# Mutating a minibinder against a GntR family transcriptional regulator

The target was a GntR family transcriptional regulator from Eubacteriales.

Target sequence: MEFHHSRPIYEQIVEEFKKKLIRKDVEPGEKIPSQRELAQEIKVNPNTVQRAYREMENEGITQTLRGKGTFIVEDRRMIRRFKKEMGQKTLNRFLEEIEALGYKKEEIPSLVQDYIQDQEDRKDSGTE

Starting binder: SNGVTYSSEGDLAELLALMERQTDELIREKGDRLTEAEAQHLGNELWQLAQRVPDPKLRAIAEAFVDAMSARLERAYEAAKAKRAQ

The two are predicted to dock like this:
């Protein structure tokens, strides 16, 4: 797992779990690795993994059952919230960057449509 | 190819000194501008250096030292954050 240098590592670990939930790579009610297992798997300081697990519990994403491990909370509503929040954050960043290049808001829908069409055309022609 | 490994007690002492210098340098250079991201990234780099100690007993010592440096980095970050909030 690679980390962006400008952001805390524990925050990026939490975001990766949220992405896994959105993608259904992990499901509500599922047991997740112990802090030690995860630290070994992603080669991160165990103290940082502990911070990430504490944050997920504080946000209501996980719960720890004594003697049984840490589990994703059985609540699909949090997944819809994560998808909406992370999607809006991505769109805001996109809009800021595109407008900084001089595009007007009116131009953005066509810009996106043209790009998507171009990608579909490349797939049909078999480009690699 | 192999990177630097720390196999002896002398090598360990050099590693701990390096970890302390890097910690001191980051805290000094950033002062009140030290961010949580910078502190965590150095702490993780120090942790990875400790993993280059092949002997488990010596590696445990290096890991304990990383814990101490991580605590220093956290205190420095929290102090910097508090001062920026003033």
């Amino acid at each position: 797992m690679e980390f962006h240098h400008s952001r805390p590592i524990y925050e990026q670990i939490v975001e990766e779990f949220k992405k896994k939930l959105i993608r259904k790579d992990v499901e509500p009610g599922e047991k997740i690795p112990s802090q030690r297992e995860l630290a070994q798997e992603i080669k991160v300081n165990p103290n940082t993994v502990q911070r990430a697990y504490r944050e997920m519990e504080n946000e209501g994403i996980t719960q720890t059952l004594r003697g049984k491990g840490t589990f994703i909370v059985e609540d699909r509503r949090m997944i819809r919230r994560f998808k909406k929040e992370m999607g809006q954050k991505t769109l805001n960043r996109f809009l800021e960057e595109i407008e900084a290049l001089g595009y007007k808001k009116e131009e953005i829908p066509s810009l996106v449509q043209d790009y998507i069409q171009d990608q579909e055309d490349r797939k049909d022609s078999g480009t690699e | 190819s192999n990177g630097v490994t720390y196999s002896s007690e002398g090598d360990l002492a050099e590693l701990l000194a390096l970890m302390e210098r890097q910690t001191d340098e980051l805290i000094r250079e950033k002062g009140d501008r030290l961010t949580e991201a910078e502190a965590q990234h150095l702490g993780n780099e120090l942790w990875q250096l400790a993993q280059r100690v092949p002997d488990p007993k010596l590696r445990a010592i290096a890991e304990a030292f990383v814990d101490a440096m991580s605590a220093r980095l956290e205190r420095a970050y929290e102090a910097a954050k508090a001062k920026r909030a003033q």

All structures and outcomes here came from calculation, and no affinity was measured.

## Trial 1: alanine 37 to threonine, serine 70 to aspartate

The first trial changed the binder's alanine 37 to threonine and serine 70 to aspartate. Ala37, on helix 2, lay against target Arg7 and Pro8, while Ser70, on helix 3, only grazed target Asn45.

Predicted binding improved, and the pair became the baseline. Thr37 additionally reached target Ser6, and Asp70 hydrogen-bonded to target Asn45 and Asn47. A carboxylate is a natural partner for asparagine amides, though this trial could not apportion the credit.

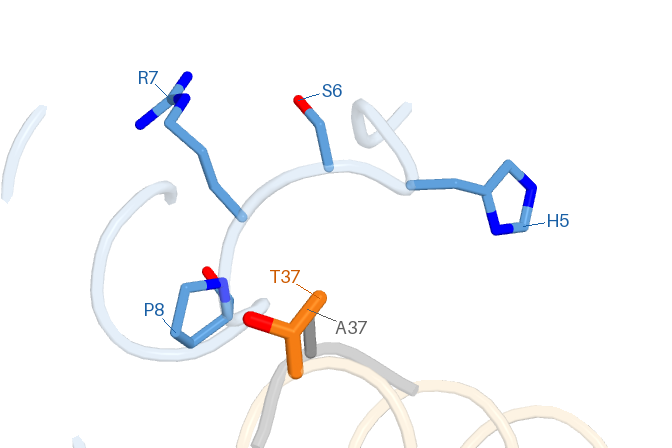
Alanine 37 to threonine near target Ser6, Arg7 and Pro8, with the old side chain gray, the new one orange and target residues blue. Only one of the repeated predictions is pictured each time, with dashes for its possible hydrogen bonds; only those that persist from model to model count as bonds in the text.

## Trial 2: glutamate 36 to aspartate, glutamine 40 to arginine

On binder helix 2, glutamate 36 went to aspartate and glutamine 40 to arginine. Both had touched target Tyr10. Glu36 also formed a salt bridge with target Arg51, and Gln40 hydrogen-bonded to the target backbone at Ile9 and Tyr10.

The calculation strongly disfavored the pair and produced no reliable complex. Either a shortened acid or a new positive charge near Arg51 could have been responsible.

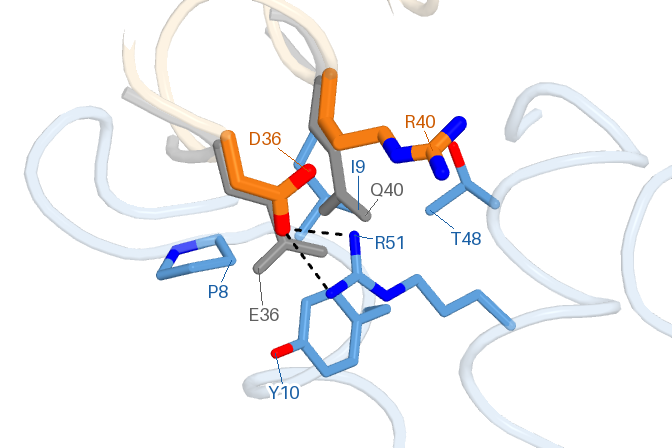
Glutamine 40 to arginine and glutamate 36 to aspartate, with target Ile9, Tyr10 and Arg51.

## Trial 3: glutamine 40 to arginine

Next, glutamine 40 to arginine was made alone, replacing the binder amide that held the backbone of target Ile9 and Tyr10.

Predicted binding was greatly reduced, and the binder could not be placed with confidence. Arginine was therefore damaging by itself, perhaps through repulsion from target Arg51.

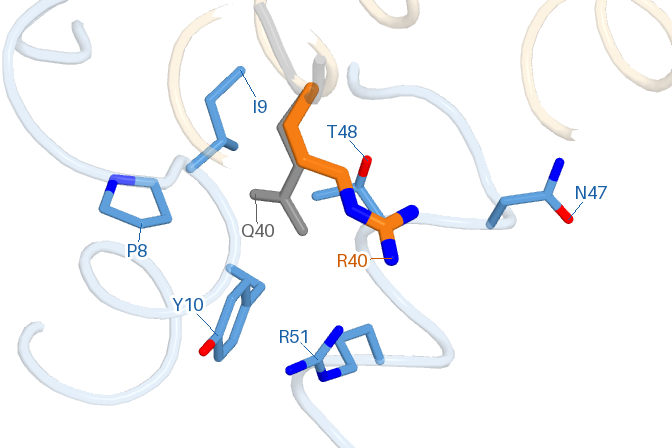
Glutamine 40 to arginine, with target Ile9, Tyr10, Thr48 and Arg51.

## Trial 4: histidine 41 to phenylalanine

Binder histidine 41, on helix 2, was changed to phenylalanine. It had hydrogen-bonded to target His5 and the backbone of His4 and Arg7, and rested against His5 and Ile9.

The mutation was computed to be favorable and joined the baseline. Phe41 gave up the hydrogen bonds but nestled among target Phe3, His4, His5 and Ile9, while binder Thr37 lost touch with Ser6. Covering this partly aromatic surface apparently outweighed the polar contacts.

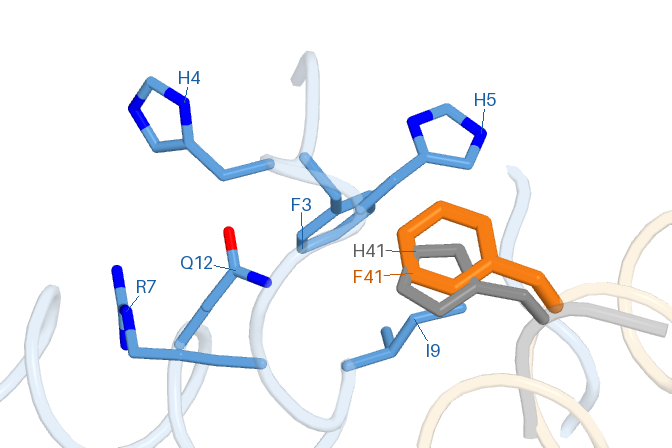
Histidine 41 to phenylalanine, with target Phe3, His4, His5 and Ile9.

## Trial 5: aspartate 70 to leucine

Changing binder aspartate 70 to leucine replaced the group that hydrogen-bonded to target Asn45 and Asn47.

This was strongly disfavored by the calculation. Leu70 hardly met either asparagine, and other contacts disappeared, including the hydrogen bond from the binder's Gly43 backbone to Asn45. A hydrocarbon cannot satisfy those amides, which probably loosened the surrounding interface.

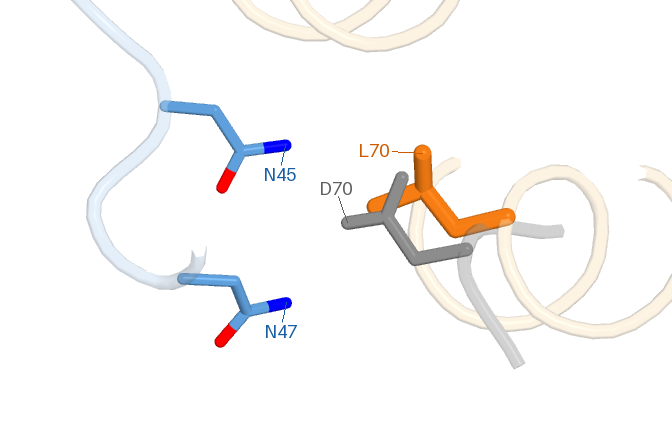
Aspartate 70 to leucine, with target Asn45 and Asn47.

## Trial 6: threonine 37 to phenylalanine, glutamine 40 to tyrosine

This trial took binder threonine 37 to phenylalanine and glutamine 40 to tyrosine. Thr37 had sat against target Arg7 and Pro8, and Gln40 against the backbone of target Ile9 and Tyr10.

Predicted binding fell sharply, leaving no trustworthy arrangement of the chains. Two large rings a helical turn apart may have crowded the target's loop, but neither could be blamed individually.

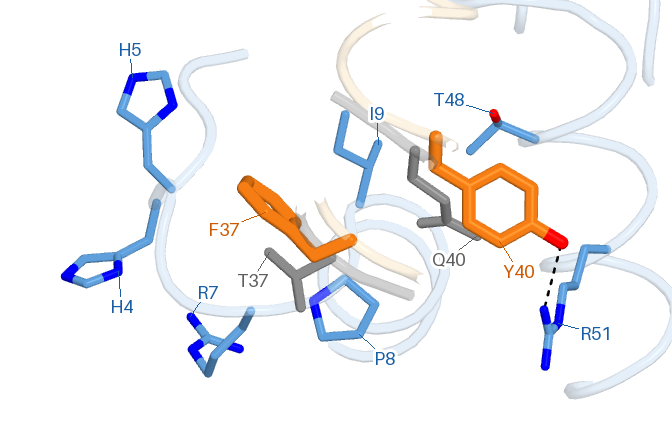
Glutamine 40 to tyrosine and threonine 37 to phenylalanine, with target Arg7, Pro8, Ile9 and Arg51.

## Trial 7: phenylalanine 41 to alanine, aspartate 70 to asparagine

Binder phenylalanine 41 went to alanine and aspartate 70 to asparagine. The ring had covered target Phe3, His4, His5 and Ile9, and the acid had engaged target Asn45 and Asn47.

The combination was computed to be highly unfavorable, and its docking was uncertain. Removing a ring from one patch and a charge from another plausibly weakened both, in unknown proportions.

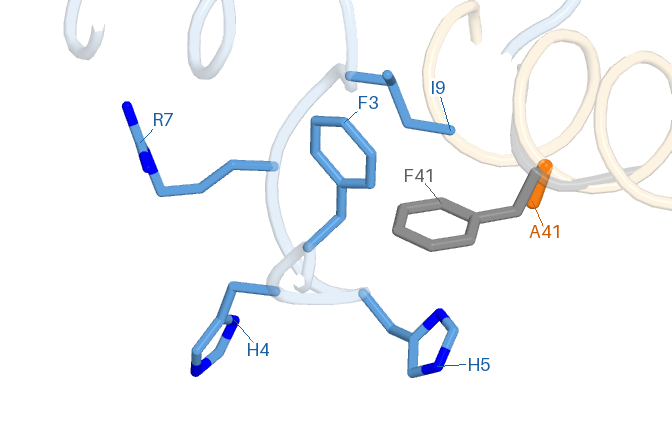
Phenylalanine 41 to alanine, with target Phe3, His4, His5 and Ile9.

## Trial 8: phenylalanine 41 to tyrosine

Phenylalanine 41 to tyrosine added a hydroxyl to the binder ring lying among target Phe3, His4, His5 and Ile9.

Predicted binding was reduced. Tyr41 stayed against His5 and Ile9 and hydrogen-bonded to the His4 backbone, but no longer met Phe3. Accommodating the hydroxyl may have shifted the ring from its better seat.

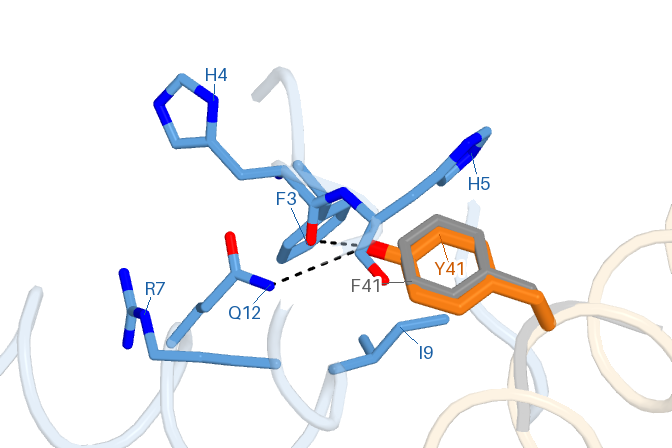
Phenylalanine 41 to tyrosine, with target Phe3, His4, His5 and Ile9.

## Trial 9: glutamine 40 to phenylalanine, asparagine 44 to glutamine

On binder helix 2, glutamine 40 was changed to phenylalanine and asparagine 44 to glutamine. Gln40 had touched target Tyr10 and bonded to the Ile9 and Tyr10 backbone. Asn44 had touched target Ile9 and hydrogen-bonded to the Asn45 backbone.

The calculation favored the pair, which was carried forward. Phe40 lay against target Tyr10, Thr48 and Arg51. The longer Gln44 kept the earlier contacts, reached target Val44 and hydrogen-bonded to the Lys43 backbone, which binder Gln48 released. Binder Glu36 and Tyr77 also gained hydrogen bonds to target Tyr10 and Arg51, respectively. Broader packing and longer reach could each have helped.

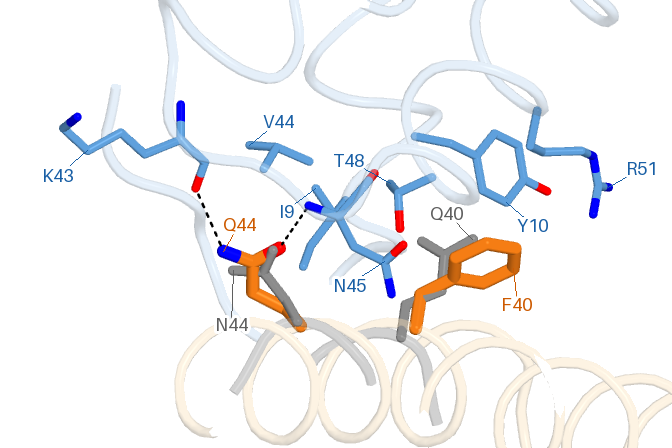
Glutamine 40 to phenylalanine and asparagine 44 to glutamine, with target Tyr10, Lys43, Val44, Thr48 and Arg51.

## Trial 10: glutamate 36 to glutamine, phenylalanine 41 to tyrosine

Binder glutamate 36 went to glutamine and phenylalanine 41 to tyrosine. Glu36 had engaged target Tyr10 and Arg51, and Phe41 target Phe3, His4, His5 and Ile9.

The result was computed to be unfavorable. Gln36 held Tyr10 but lost the salt bridge, and Tyr41 contacted only His5. Since tyrosine had already been disfavored alone, the cost of neutralizing Glu36 remained unclear.

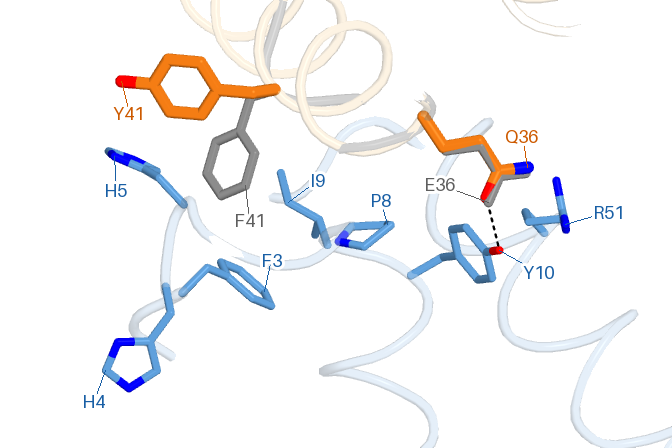
Phenylalanine 41 to tyrosine and glutamate 36 to glutamine, with target His5, Tyr10 and Arg51.

## Trial 11: phenylalanine 41 to glutamine

Phenylalanine 41 to glutamine put a flexible amide where the binder's ring had met target Phe3, His4, His5 and Ile9.

Predicted binding declined. Gln41 merely brushed His5 and Ile9, presumably because it lacked a broad face to cover them.

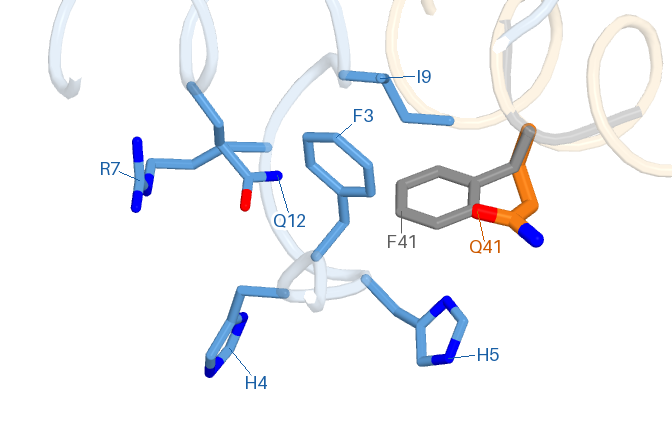
Phenylalanine 41 to glutamine, with target Phe3, His5 and Ile9.

## Trial 12: glutamine 44 to arginine, glutamate 74 to leucine

Here binder glutamine 44 went to arginine and glutamate 74 to leucine. Gln44 had touched target Ile9 and Val44 and bonded to the backbone of Lys43 and Asn45. Glu74, on helix 3, had no persistent target contact.

The pair was heavily disfavored, and the calculation yielded no dependable binding mode. Arginine was the likelier culprit, being bulky and charged in a site fitted by an amide, but it was not tested alone.

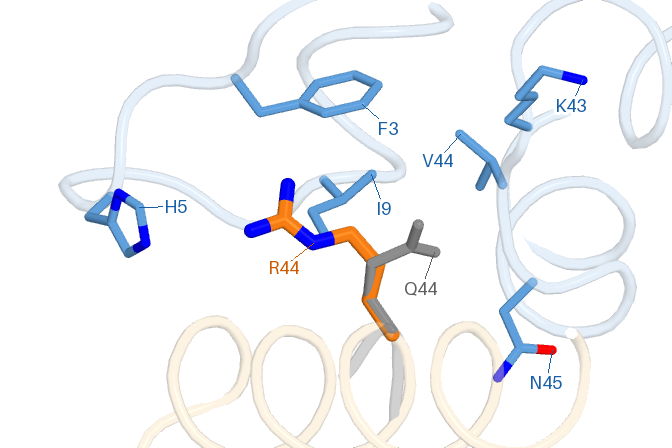
Glutamine 44 to arginine, laid onto the earlier design's pose, with target Ile9, Lys43, Val44 and Asn45.

## Trial 13: valine 66 to leucine

Binder valine 66, on helix 3 and in marginal contact with target Asn45, was changed to leucine.

Predicted binding was essentially unchanged, so valine stayed. Leu66 was just as peripheral, and its extra carbon seemed to find nothing useful.

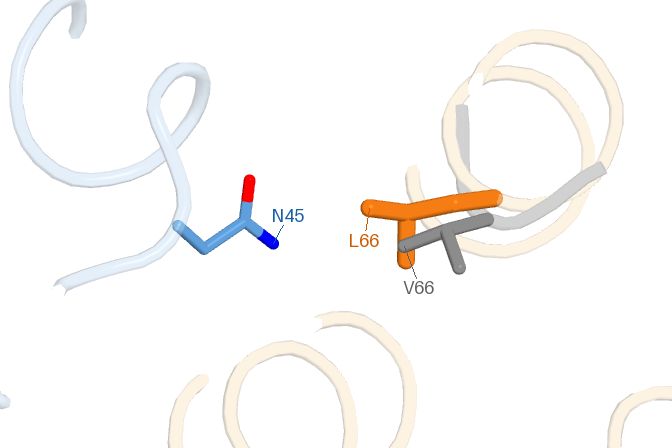
Valine 66 to leucine, with target Asn45.

## Trial 14: threonine 37 to alanine, alanine 79 to glutamate

Binder threonine 37 was returned to alanine, and alanine 79 went to glutamate. Thr37 had adjoined target Arg7 and Pro8, whereas Ala79, on helix 3, made no lasting target contact.

The calculation was about indifferent, and the baseline stood. Ala37 touched the same residues, and Glu79 remained unengaged. This suggested, without proving it, that Asp70 had supplied most of the first trial's gain.

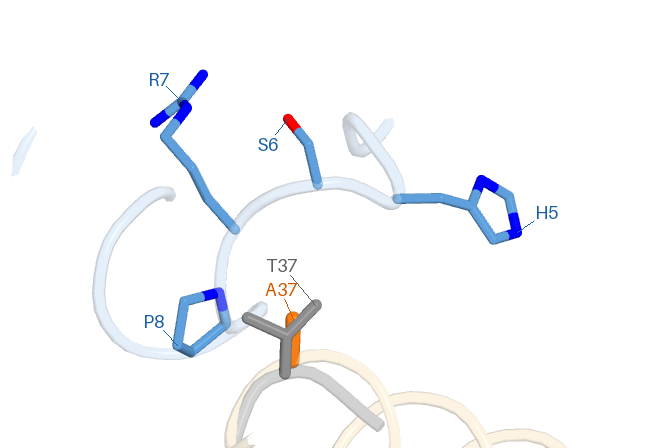
Threonine 37 to alanine, with target Arg7 and Pro8.

## Trial 15: glutamine 44 to glutamate

Glutamine 44 to glutamate kept the shape but altered the charge of the binder residue bonded to the backbone of target Lys43 and Asn45.

Predicted binding was much reduced. Glu44 retained the Asn45 bond but lost the one to Lys43. Although binder Gln48 took that over, binder Trp47 lost contact with target Lys43 and Val44. A carboxylate cannot donate a hydrogen bond to a backbone carbonyl, and burying it was probably costly.

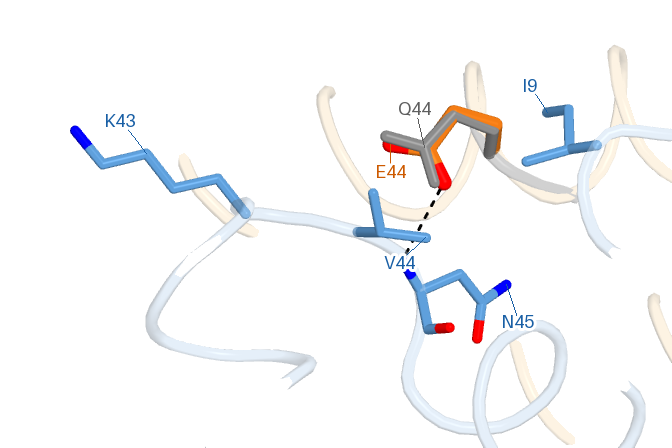
Glutamine 44 to glutamate, with target Ile9, Lys43, Val44 and Asn45.

## Trial 16: aspartate 70 to valine

Binder aspartate 70, the hydrogen-bonding partner of target Asn45 and Asn47, was changed to valine.

The calculation disfavored it. Val70 only skimmed the asparagines, so, as with leucine, the missing hydrogen bonds were the likely cause.

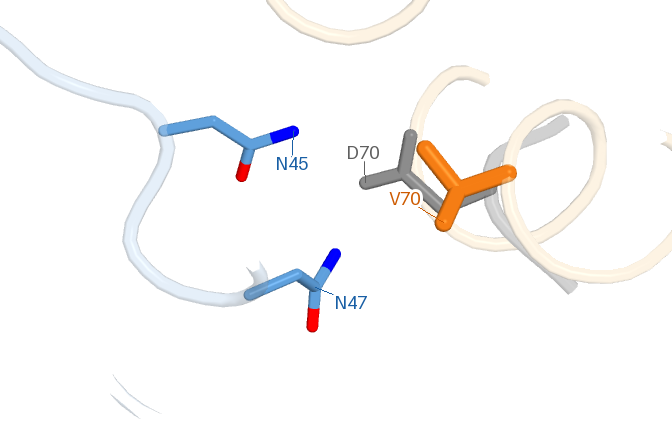
Aspartate 70 to valine, with target Asn45 and Asn47.

## Trial 17: phenylalanine 41 to valine

Phenylalanine 41 to valine set a small branched side chain at the binder position facing target Phe3, His4, His5 and Ile9.

It was computed to be very unfavorable. Val41 touched only His5 and was probably too short to span the patch.

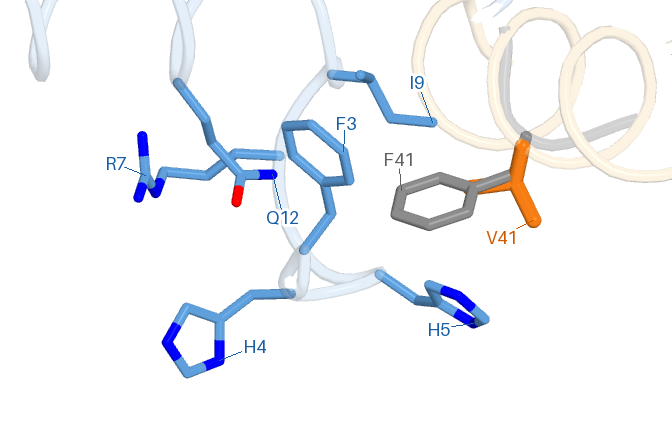
Phenylalanine 41 to valine, with target Phe3, His4, His5 and Ile9.

## Trial 18: phenylalanine 41 to leucine

Binder phenylalanine 41 was next changed to leucine, a larger aliphatic replacement for the ring against target Phe3, His4, His5 and Ile9.

Predicted binding dropped steeply. Leu41 also reached only His5, and binder Asp67 and Asp70 lost their hydrogen bonds to target Asn47. Hydrophobicity alone appeared insufficient, so the ring's flat shape probably mattered.

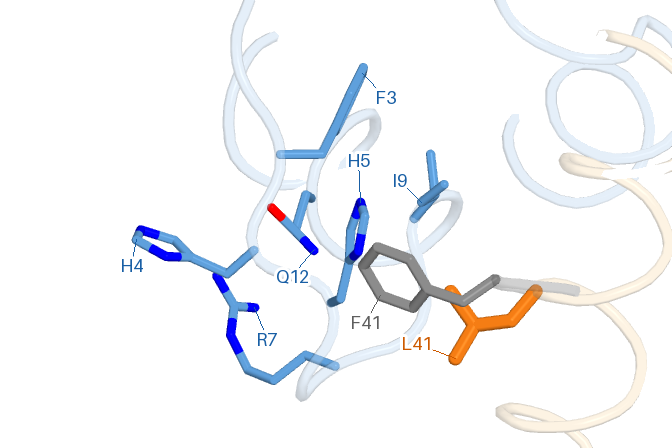
Phenylalanine 41 to leucine, with target Phe3, His4, His5 and Ile9.

## Trial 19: glutamate 36 to aspartate, phenylalanine 41 to glutamate

Binder glutamate 36 went to aspartate and phenylalanine 41 to glutamate. Glu36 had held target Tyr10 and Arg51, while Phe41 covered target Phe3, His4, His5 and Ile9.

The pair was disfavored by the calculation. Asp36 kept Tyr10 and touched target Pro8 but made no salt bridge, and Glu41 engaged only His5, including by a hydrogen bond. Either loss could have contributed. The contacts did not explain why this variant fared better than valine or leucine at 41.

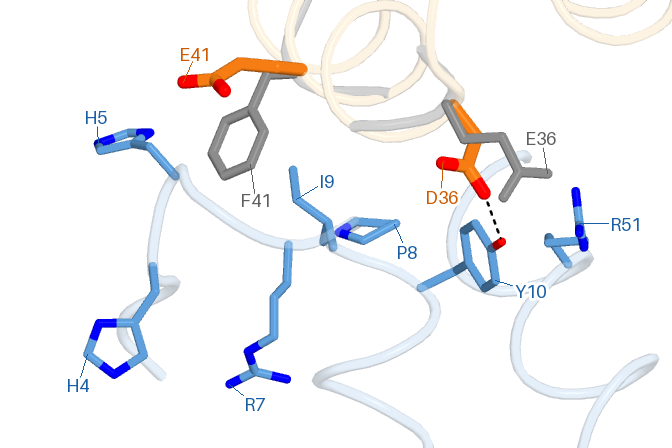
Phenylalanine 41 to glutamate and glutamate 36 to aspartate, with target His5, Pro8, Tyr10 and Arg51.

## The resulting design and the target's preferences

The best design was the baseline from trial 9, carrying Thr37, Phe40, Phe41, Gln44 and Asp70. Its predicted binding was far better than the starting binder's, and its interface was modelled with confidence.

Final binder: SNGVTYSSEGDLAELLALMERQTDELIREKGDRLTETEAFFLGQELWQLAQRVPDPKLRAIAEAFVDAMDARLERAYEAAKAKRAQ

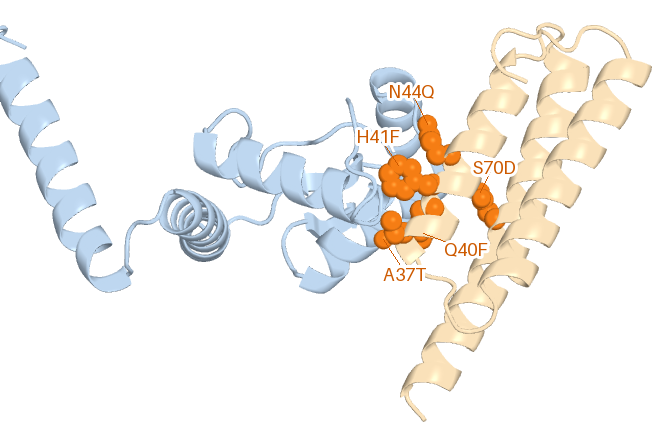
The whole final complex, with the target pale blue, the binder pale orange and side chains that differ from the start as orange spheres.

The predictions favored aromatic packing from binder helix 2, supported by well-placed polar groups. Position 41 had the clearest preference, for phenylalanine against target Phe3, His4, His5 and Ile9. Phenylalanine at 40, against target Tyr10, Thr48 and Arg51, was favored together with glutamine at 44, whose neutral amide bonded to the target backbone at Lys43 and Asn45. On helix 3, aspartate at 70 suited target Asn45 and Asn47.

Binder Glu36 supplied the salt bridge to target Arg51, though it was never mutated alone. Binder Gly43, Trp47, Asp67 and Tyr77 also contacted the target but went untested. Position 37 accepted alanine or threonine, and the changes at 66 and 79 made little difference.

The calculations argued against arginine at 40, glutamate at 44, aliphatic side chains at 41 or 70, and trading the Phe41 ring for a more polar group, even one that gained a hydrogen bond.